# Side-chain replacements in a minibinder against a multi-sensor signal transduction histidine kinase

The target is a multi-sensor signal transduction histidine kinase, possibly a single domain of it.

Target sequence: MNRQQILDLYEWAPGVCFRDPDKGEVLTAHVKTIRPAAGGIQDVRACRECVMAMEERRQRAAARKGQPYTPGRLAIE

Starting binder sequence: SPEEEEERRLFIIALSYAADTVKYELDPDDPQFRKEVIRFAKRNMKRLKEFGKRFPRYRKEATEAYNKYQELLNKVLQ

Predicted complex (target, then binder):
Amino acid sequence: MNRQQILDLYEWAPGVCFRDPDKGEVLTAHVKTIRPAAGGIQDVRACRECVMAMEERRQRAAARKGQPYTPGRLAIE
Amino acid sequence: SPEEEEERRLFIIALSYAADTVKYELDPDDPQFRKEVIRFAKRNMKRLKEFGKRFPRYRKEATEAYNKYQELLNKVLQ
């Protein structure tokens, strides 16, 4: 699966990337839901570069275990 | 302004959760991930140190997030 096919699996909306907030408002995808100690629910969003980095890391981990990997499931865990 | 203060709070919250997320998915048997974590942690420690100098009222929170990245570094460098 190529980069664009993986990116197309996600819904993109304006937001702040959790790994690179200095980019300001860019297109992001939802990648995790976290409950901060201060209360509430935090939607963790990532830009395209960070989504690809997370996908590639999971793909490498699956390959090391001899397991298949299905992209597009960062938020499912 | 209230909007600027909220952005400053969200910056620290986002970087703190980024450290937590990387810790959750830490894979010590992946050399490429280890290299990525080193670069990522060093970059964000620098950002947090700079942020704490610029905005002293958030220095405590910025230091707490900085320490999370220091612990990630310690883990991958041992």

All structures and effects on binding described here are computed predictions, not laboratory measurements.

## 1. F11→Y

The first variant adds a hydroxyl to F11 in helix 1 of the starting binder, which has no reliable placement on the target. With F11→Y, predicted binding improves. Y11 rests against target P21 and hydrogen-bonds to target D22, a bond that phenylalanine cannot make and that probably helps position the helix. This variant becomes the parent, the design on which the next replacements are made.

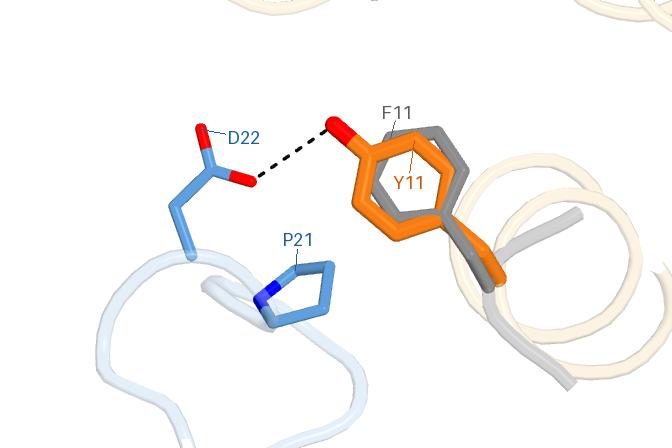
F11→Y beside target P21 and D22, with the old side chain gray, the new one orange and target residues blue. The close-ups each come from a single predicted structure, whose polar contacts are dashed; the text counts only contacts that most of the models share.

## 2. E6→R and E7→L

Binder E6 and E7, in helix 1, make no consistent contact with the target. By the model's account, E6→R with E7→L is a large gain for binding. R6 forms a salt bridge with target E25, and L7 lies against the same residue. The binder shifts, bringing its L10 onto target V16 and its Y17 onto target P36. Removing negative charge near an acidic target residue plausibly helps, although neither replacement is tested alone. Both are carried forward.

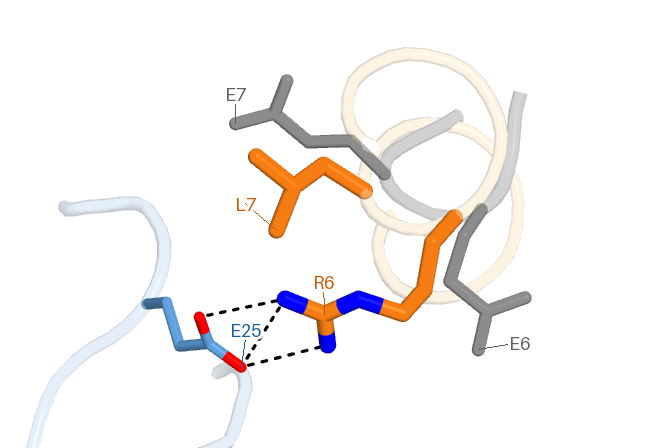
E6→R and E7→L near target E25, with the old binder superimposed on the new pose.

## 3. D29→I and R47→E

Binder D29, in the loop between the helices, grazes target R64, while R47 in helix 2 forms a salt bridge with target D22. With D29→I and R47→E, the modelled association seems to deteriorate sharply, and the parent stays. The variant cannot be placed with confidence. A glutamate facing target D22 would turn attraction into repulsion, though the loop replacement may also contribute.

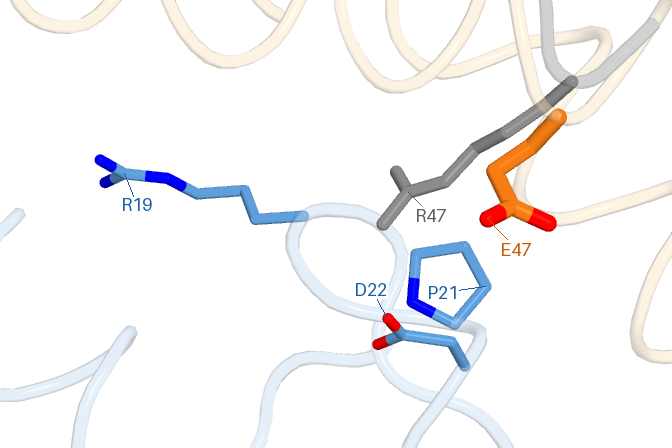
R47→E with target R19, P21 and D22.

## 4. A14→L and Y17→L

In binder helix 1, A14 touches target V16, and Y17 lies across target I34, P36 and Q42. The predicted effect of A14→L and Y17→L on binding is strongly negative, and neither is kept. No dependable complex emerges. Leucine may be too bulky at position 14, too small to stand in for the ring at position 17, or both.

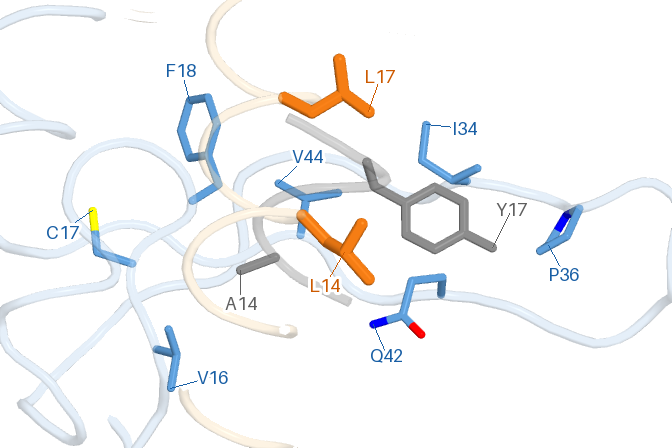
A14→L and Y17→L, overlaid on the parent's pose, near target V16, I34, P36 and Q42.

## 5. A18→W

Binder A18, in helix 1, sits against target F18. Modelling A18→W suggests poorer binding, so the parent is retained. W18 reaches target F18 and R19, but the binder moves: its L7 leaves target E25, and its Y17 leaves target P36 and Q42. The large ring appears to displace the helix, at a cost that new contacts around target F18 do not repay.

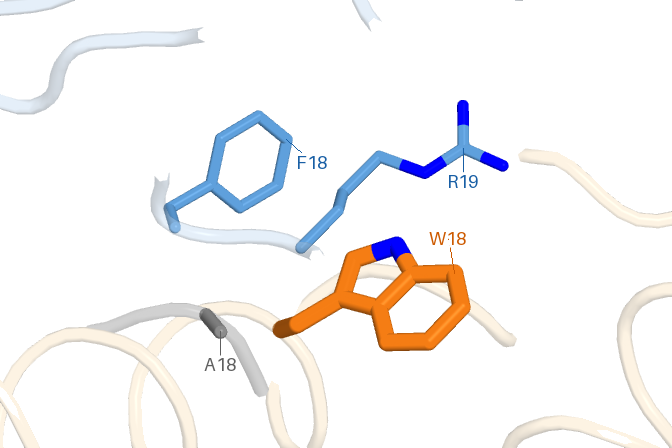
A18→W beside target F18 and R19.

## 6. L10→E and E36→Y

Binder L10 in helix 1 contacts target V16, whereas E36 in helix 2 has no regular partner. The variant carrying L10→E and E36→Y is predicted to engage the target far less strongly than the parent, and is dropped. Y36 meets target R19 and hydrogen-bonds to it, but E10 only brushes target V16, and binder L7 and T21 lose contact with target E25 and V44, respectively. A charge beside the nonpolar valine is a plausible cause, though its effect cannot be separated from that of the tyrosine.

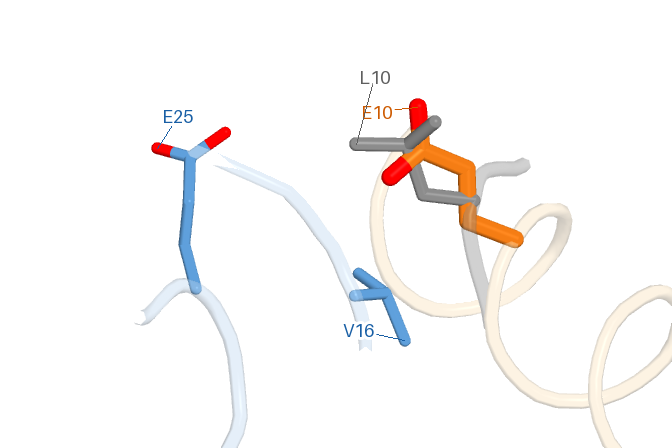
L10→E with target V16 and E25.

## 7. E25→K

The binder's own E25, in helix 1, touches target M54 and forms a salt bridge with target R58. With E25→K, computed binding weakens greatly, and the parent stands. The model finds no convincing arrangement for the pair, probably because lysine directs a positive charge at an arginine-rich target helix.

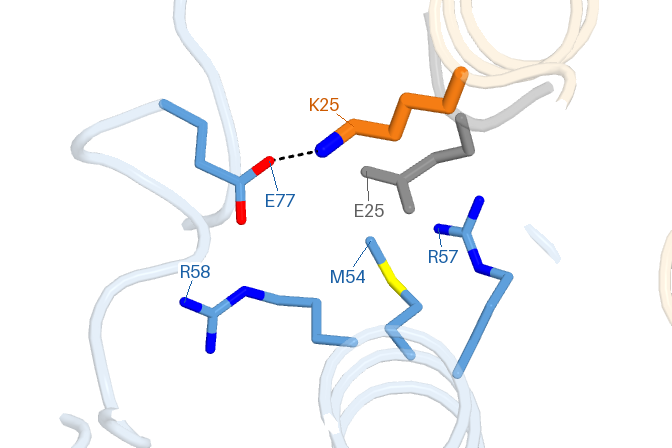
Binder E25→K near target M54, R57 and R58.

## 8. A18→G

This replacement removes the methyl group with which binder A18 touches target F18. In the prediction, A18→G is a gain for binding, and the variant becomes the parent. G18 itself hardly meets target F18, but binder V22 and F40 now pack against that ring, and binder D30 gains a salt bridge with target R64. Glycine usually destabilizes a helix, yet here the space it frees may let neighbouring side chains approach the target.

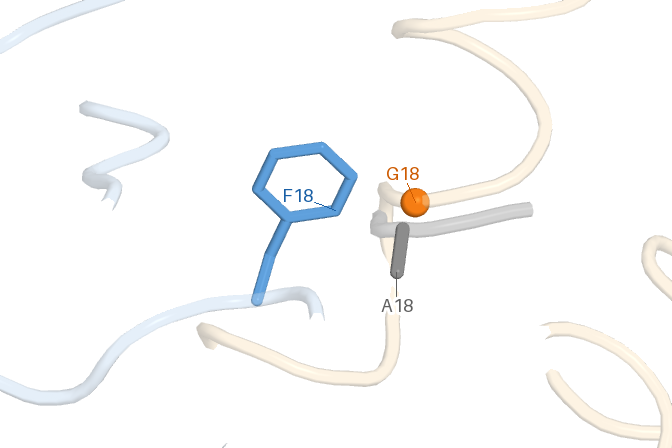
A18→G beside target F18.

## 9. D30→H

Binder loop residue D30 forms salt bridges with target R60 and R64. With D30→H, the predicted association seems to deteriorate severely, and aspartate is retained. H30 has no lasting target contact, and binder N44 loses a hydrogen bond to the backbone of target F18. Histidine, being mostly neutral, presumably cannot hold the arginines as a carboxylate does.

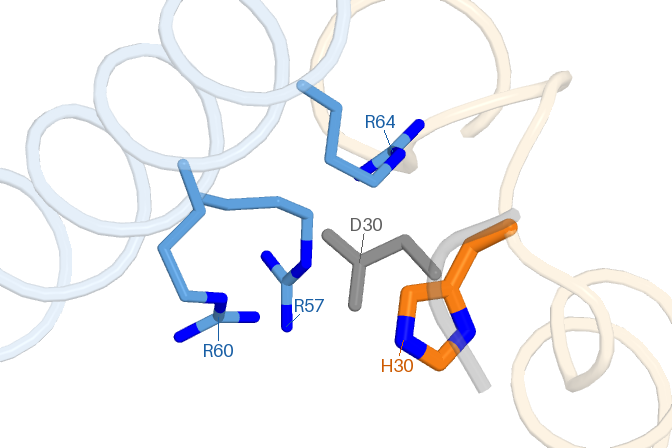
D30→H with target R57, R60 and R64.

## 10. E25→Q and R47→I

Binder E25 pairs with target R57 and R58. Binder R47 lies against target P21, forms a salt bridge with target D22 and hydrogen-bonds to the backbone of target R19. The computed effect of E25→Q and R47→I on binding is strongly negative, leaving the parent in place. The variant has no reliable bound position. Each replacement removes a charge that complements the target, and either loss could account for the result.

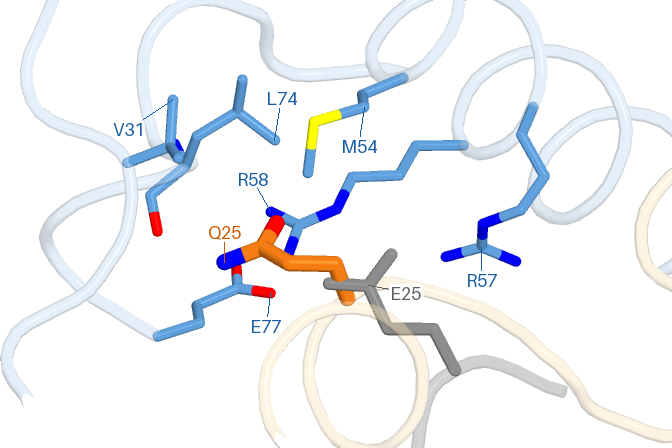
Binder E25→Q, overlaid on the parent's pose, near target M54, R57 and R58.

## 11. F33→E

Binder F33, in helix 2, rests on target R57. Modelling F33→E points to poorer binding, and it is not adopted. E33 keeps the contact and adds a salt bridge, but binder E25 loses its bridge to target R57 and binder D27 loses its bridge to target R64. The added acid may compete with existing pairings instead of reinforcing them.

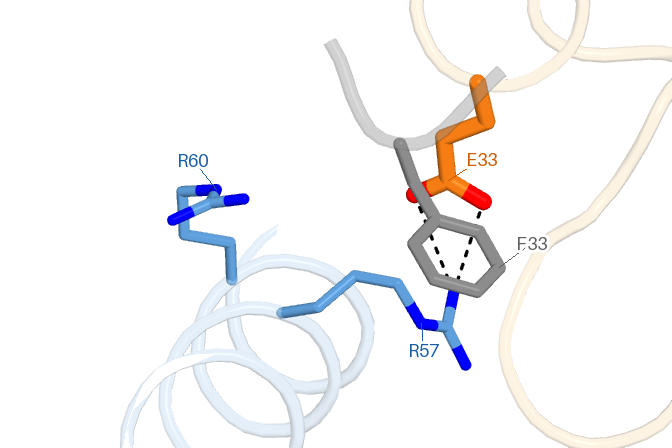
F33→E beside target R57 and R60.

## 12. A14→V and E25→I

In binder helix 1, A14 contacts target V16, and E25 bridges to target R57 and R58. The variant with A14→V and E25→I is expected to engage the target less strongly than the parent, and is set aside. V14 touches target V16 and F18, while I25 settles against target F18, R19 and M54. The added packing apparently fails to make up for the lost salt bridges, although extra bulk at position 14 may share the blame.

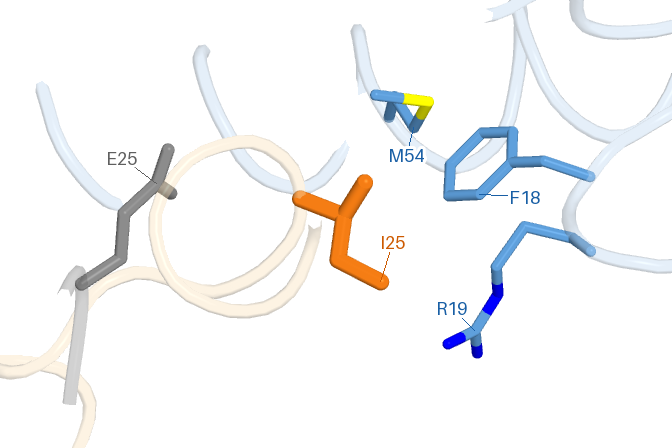
Binder E25→I near target F18, R19 and M54, with the old binder superimposed on the new pose.

## 13. L10→A and V22→E

Binder L10 and V22, both in helix 1, touch target V16 and F18, respectively. With L10→A and V22→E, predicted binding improves, and both pass into the parent. A10 still reaches target V16. E22 lies along target F18 and R19 and forms a salt bridge with the latter, while binder D27 gains one with target R57. Glutamate may suit this site because its carbon stem preserves packing while its tip meets a charge, but its contribution is not isolated.

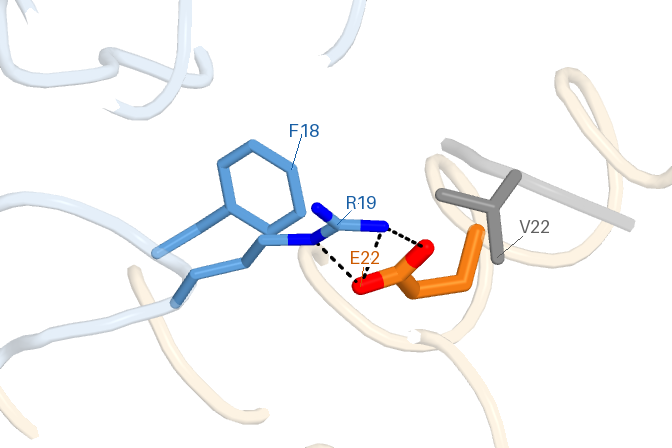
V22→E with target F18 and R19.

## 14. E36→D

In the current parent, binder E36 forms a salt bridge from helix 2 to target R19. As modelled, E36→D is a large loss for binding, and glutamate stays. D36 pairs with target R57 instead, as does binder E22, while binder E25 and D27 lose their bridges to that arginine. The shorter side chain may fall short of target R19 and so disturb the surrounding charge network.

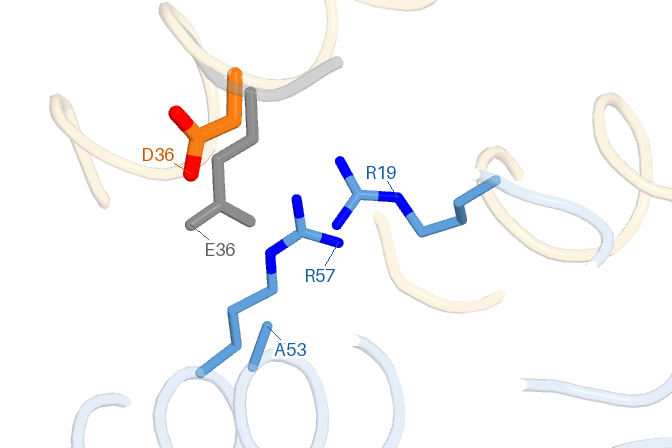
E36→D with target R19, A53 and R57.

## 15. L15→V and F33→E

Binder L15 in helix 1 touches target P21, and binder F33 touches target R57. With L15→V and F33→E, the computed association seems to deteriorate steeply, and neither is kept. Both contacts persist and E33 adds a salt bridge to target R57, but binder E25 and D27 lose theirs to it. The resemblance to variant 11 suggests competition for this arginine, with the smaller valine possibly adding to the cost.

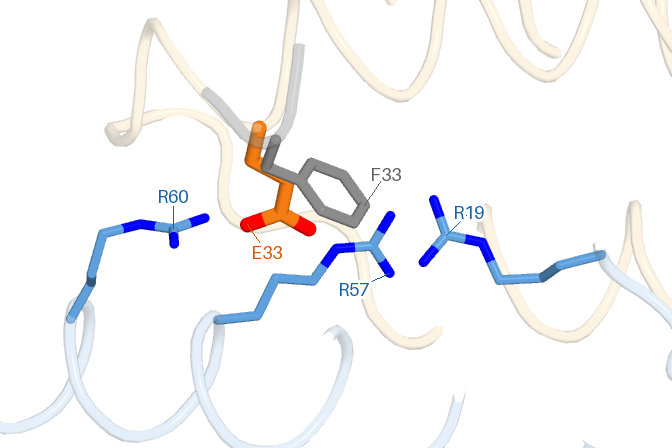
F33→E with target R19, R57 and R60.

## 16. D30→N

Binder D30, paired with target R60 and R64, is exchanged for an amide of similar size. The predicted effect of D30→N on binding is strongly negative, so the parent is unchanged. N30 still touches target R64, but both salt bridges disappear, and binder E25 and D27 lose theirs to target R57. Together with variant 9, this implies that position 30 needs its negative charge.

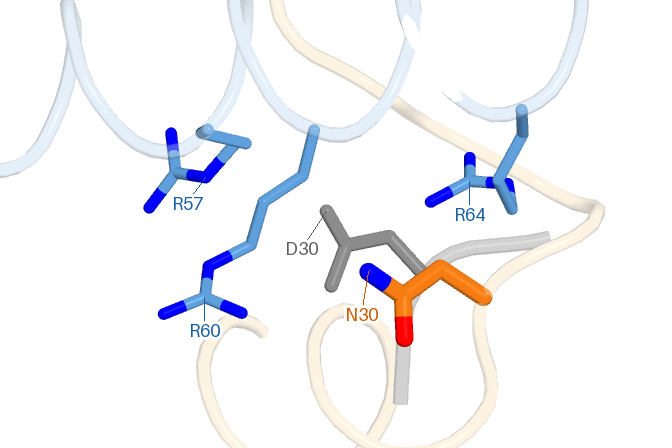
D30→N beside target R57, R60 and R64.

## 17. D27→N

Binder D27, also in the loop, forms salt bridges with target R57 and R64. Modelling D27→N suggests much poorer binding, and it is discarded. N27 makes only glancing contact with target A61 and R64, and binder Q32 loses its hydrogen bond to target R60. Because the side chain's shape scarcely changes, loss of charge is the likely cause.

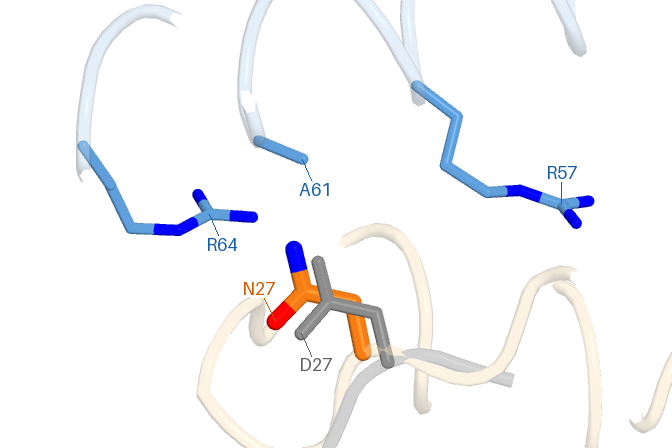
D27→N with target R57, A61 and R64.

## 18. A14→F

Binder A14 presents a methyl group to target V16. The A14→F variant is predicted to engage the target far less strongly than the parent, and alanine remains. F14 reaches target V16, V44 and R45, and further contacts appear, including a salt bridge from binder R43 to target D20. These gains do not explain the outcome. Crowding is possible, since variants 4 and 12 also enlarge this residue and also fare worse.

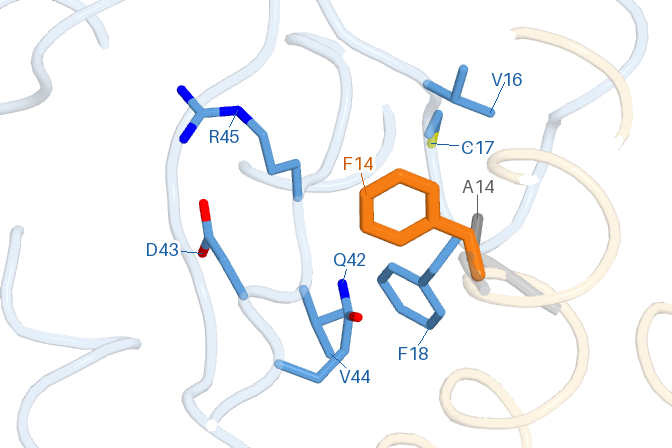
A14→F near target V16, F18, V44 and R45.

## 19. E3→F

Binder E3, near the start of helix 1, lies close to the like-charged target E25. With E3→F, predicted binding weakens greatly, and the parent is kept. The variant has no trustworthy placement on the target. The contacts offer no explanation, since the replacement removes an apparent repulsion.

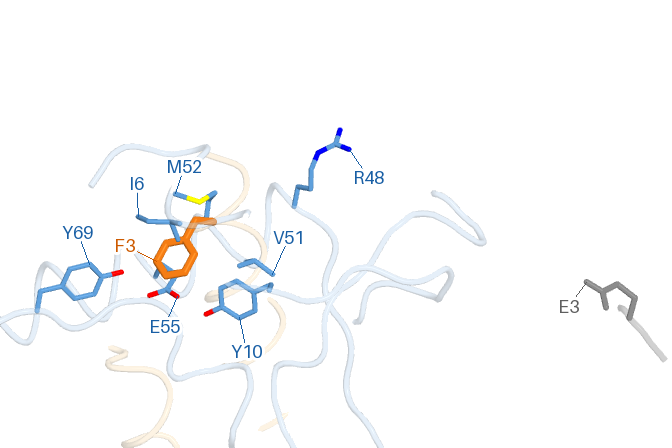
E3→F, overlaid on the parent's pose, with target residues including Y10, R48, M52 and E55.

## Final design

The best design is variant 13, which carries E6→R, E7→L, L10→A, F11→Y, A18→G and V22→E. It is predicted to bind far better than the starting binder, and its interface is modelled with confidence.

Final binder sequence: SPEEERLRRAYIIALSYGADTEKYELDPDDPQFRKEVIRFAKRNMKRLKEFGKRFPRYRKEATEAYNKYQELLNKVLQ

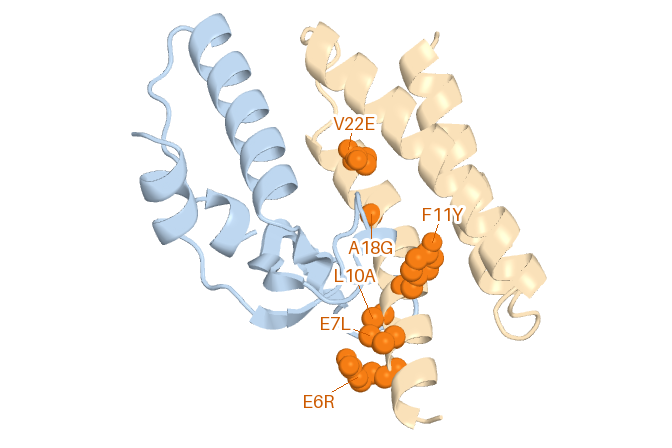
The final complex, with the target pale blue, the binder pale orange and side chains that differ from the start as orange spheres.

## What the predictions favor

The predictions favor acidic binder residues at positions 25, 27 and 30, facing target R57, R58, R60 and R64. At positions 27 and 30, even a neutral amide is heavily penalized. Binder glutamates at 22 and 36 meet target R19, and aspartate is no substitute at 36. The target's acidic residues take complementary partners: binder R6, with L7 alongside, at target E25, and binder Y11 and R47 at target D22.

Along helix 1, the favored design has small residues against the target's nonpolar loop, with alanine at 10 and 14 beside target V16 and glycine at 18 beside target F18. Larger binder side chains supply packing nearby: Y11 and L15 on target P21, Y17 on target I34, P36 and Q42, and, from helix 2, F33 on target R57. Positions 6, 7, 10, 15, 17, 22 and 47 are varied only in pairs, so their individual preferences are less certain.

The predictions disfavor bulk at binder positions 14 and 18, removal or reversal of paired charges, an extra acid at 33 and phenylalanine at 3. New contacts are often no benefit against this target when they displace existing salt bridges.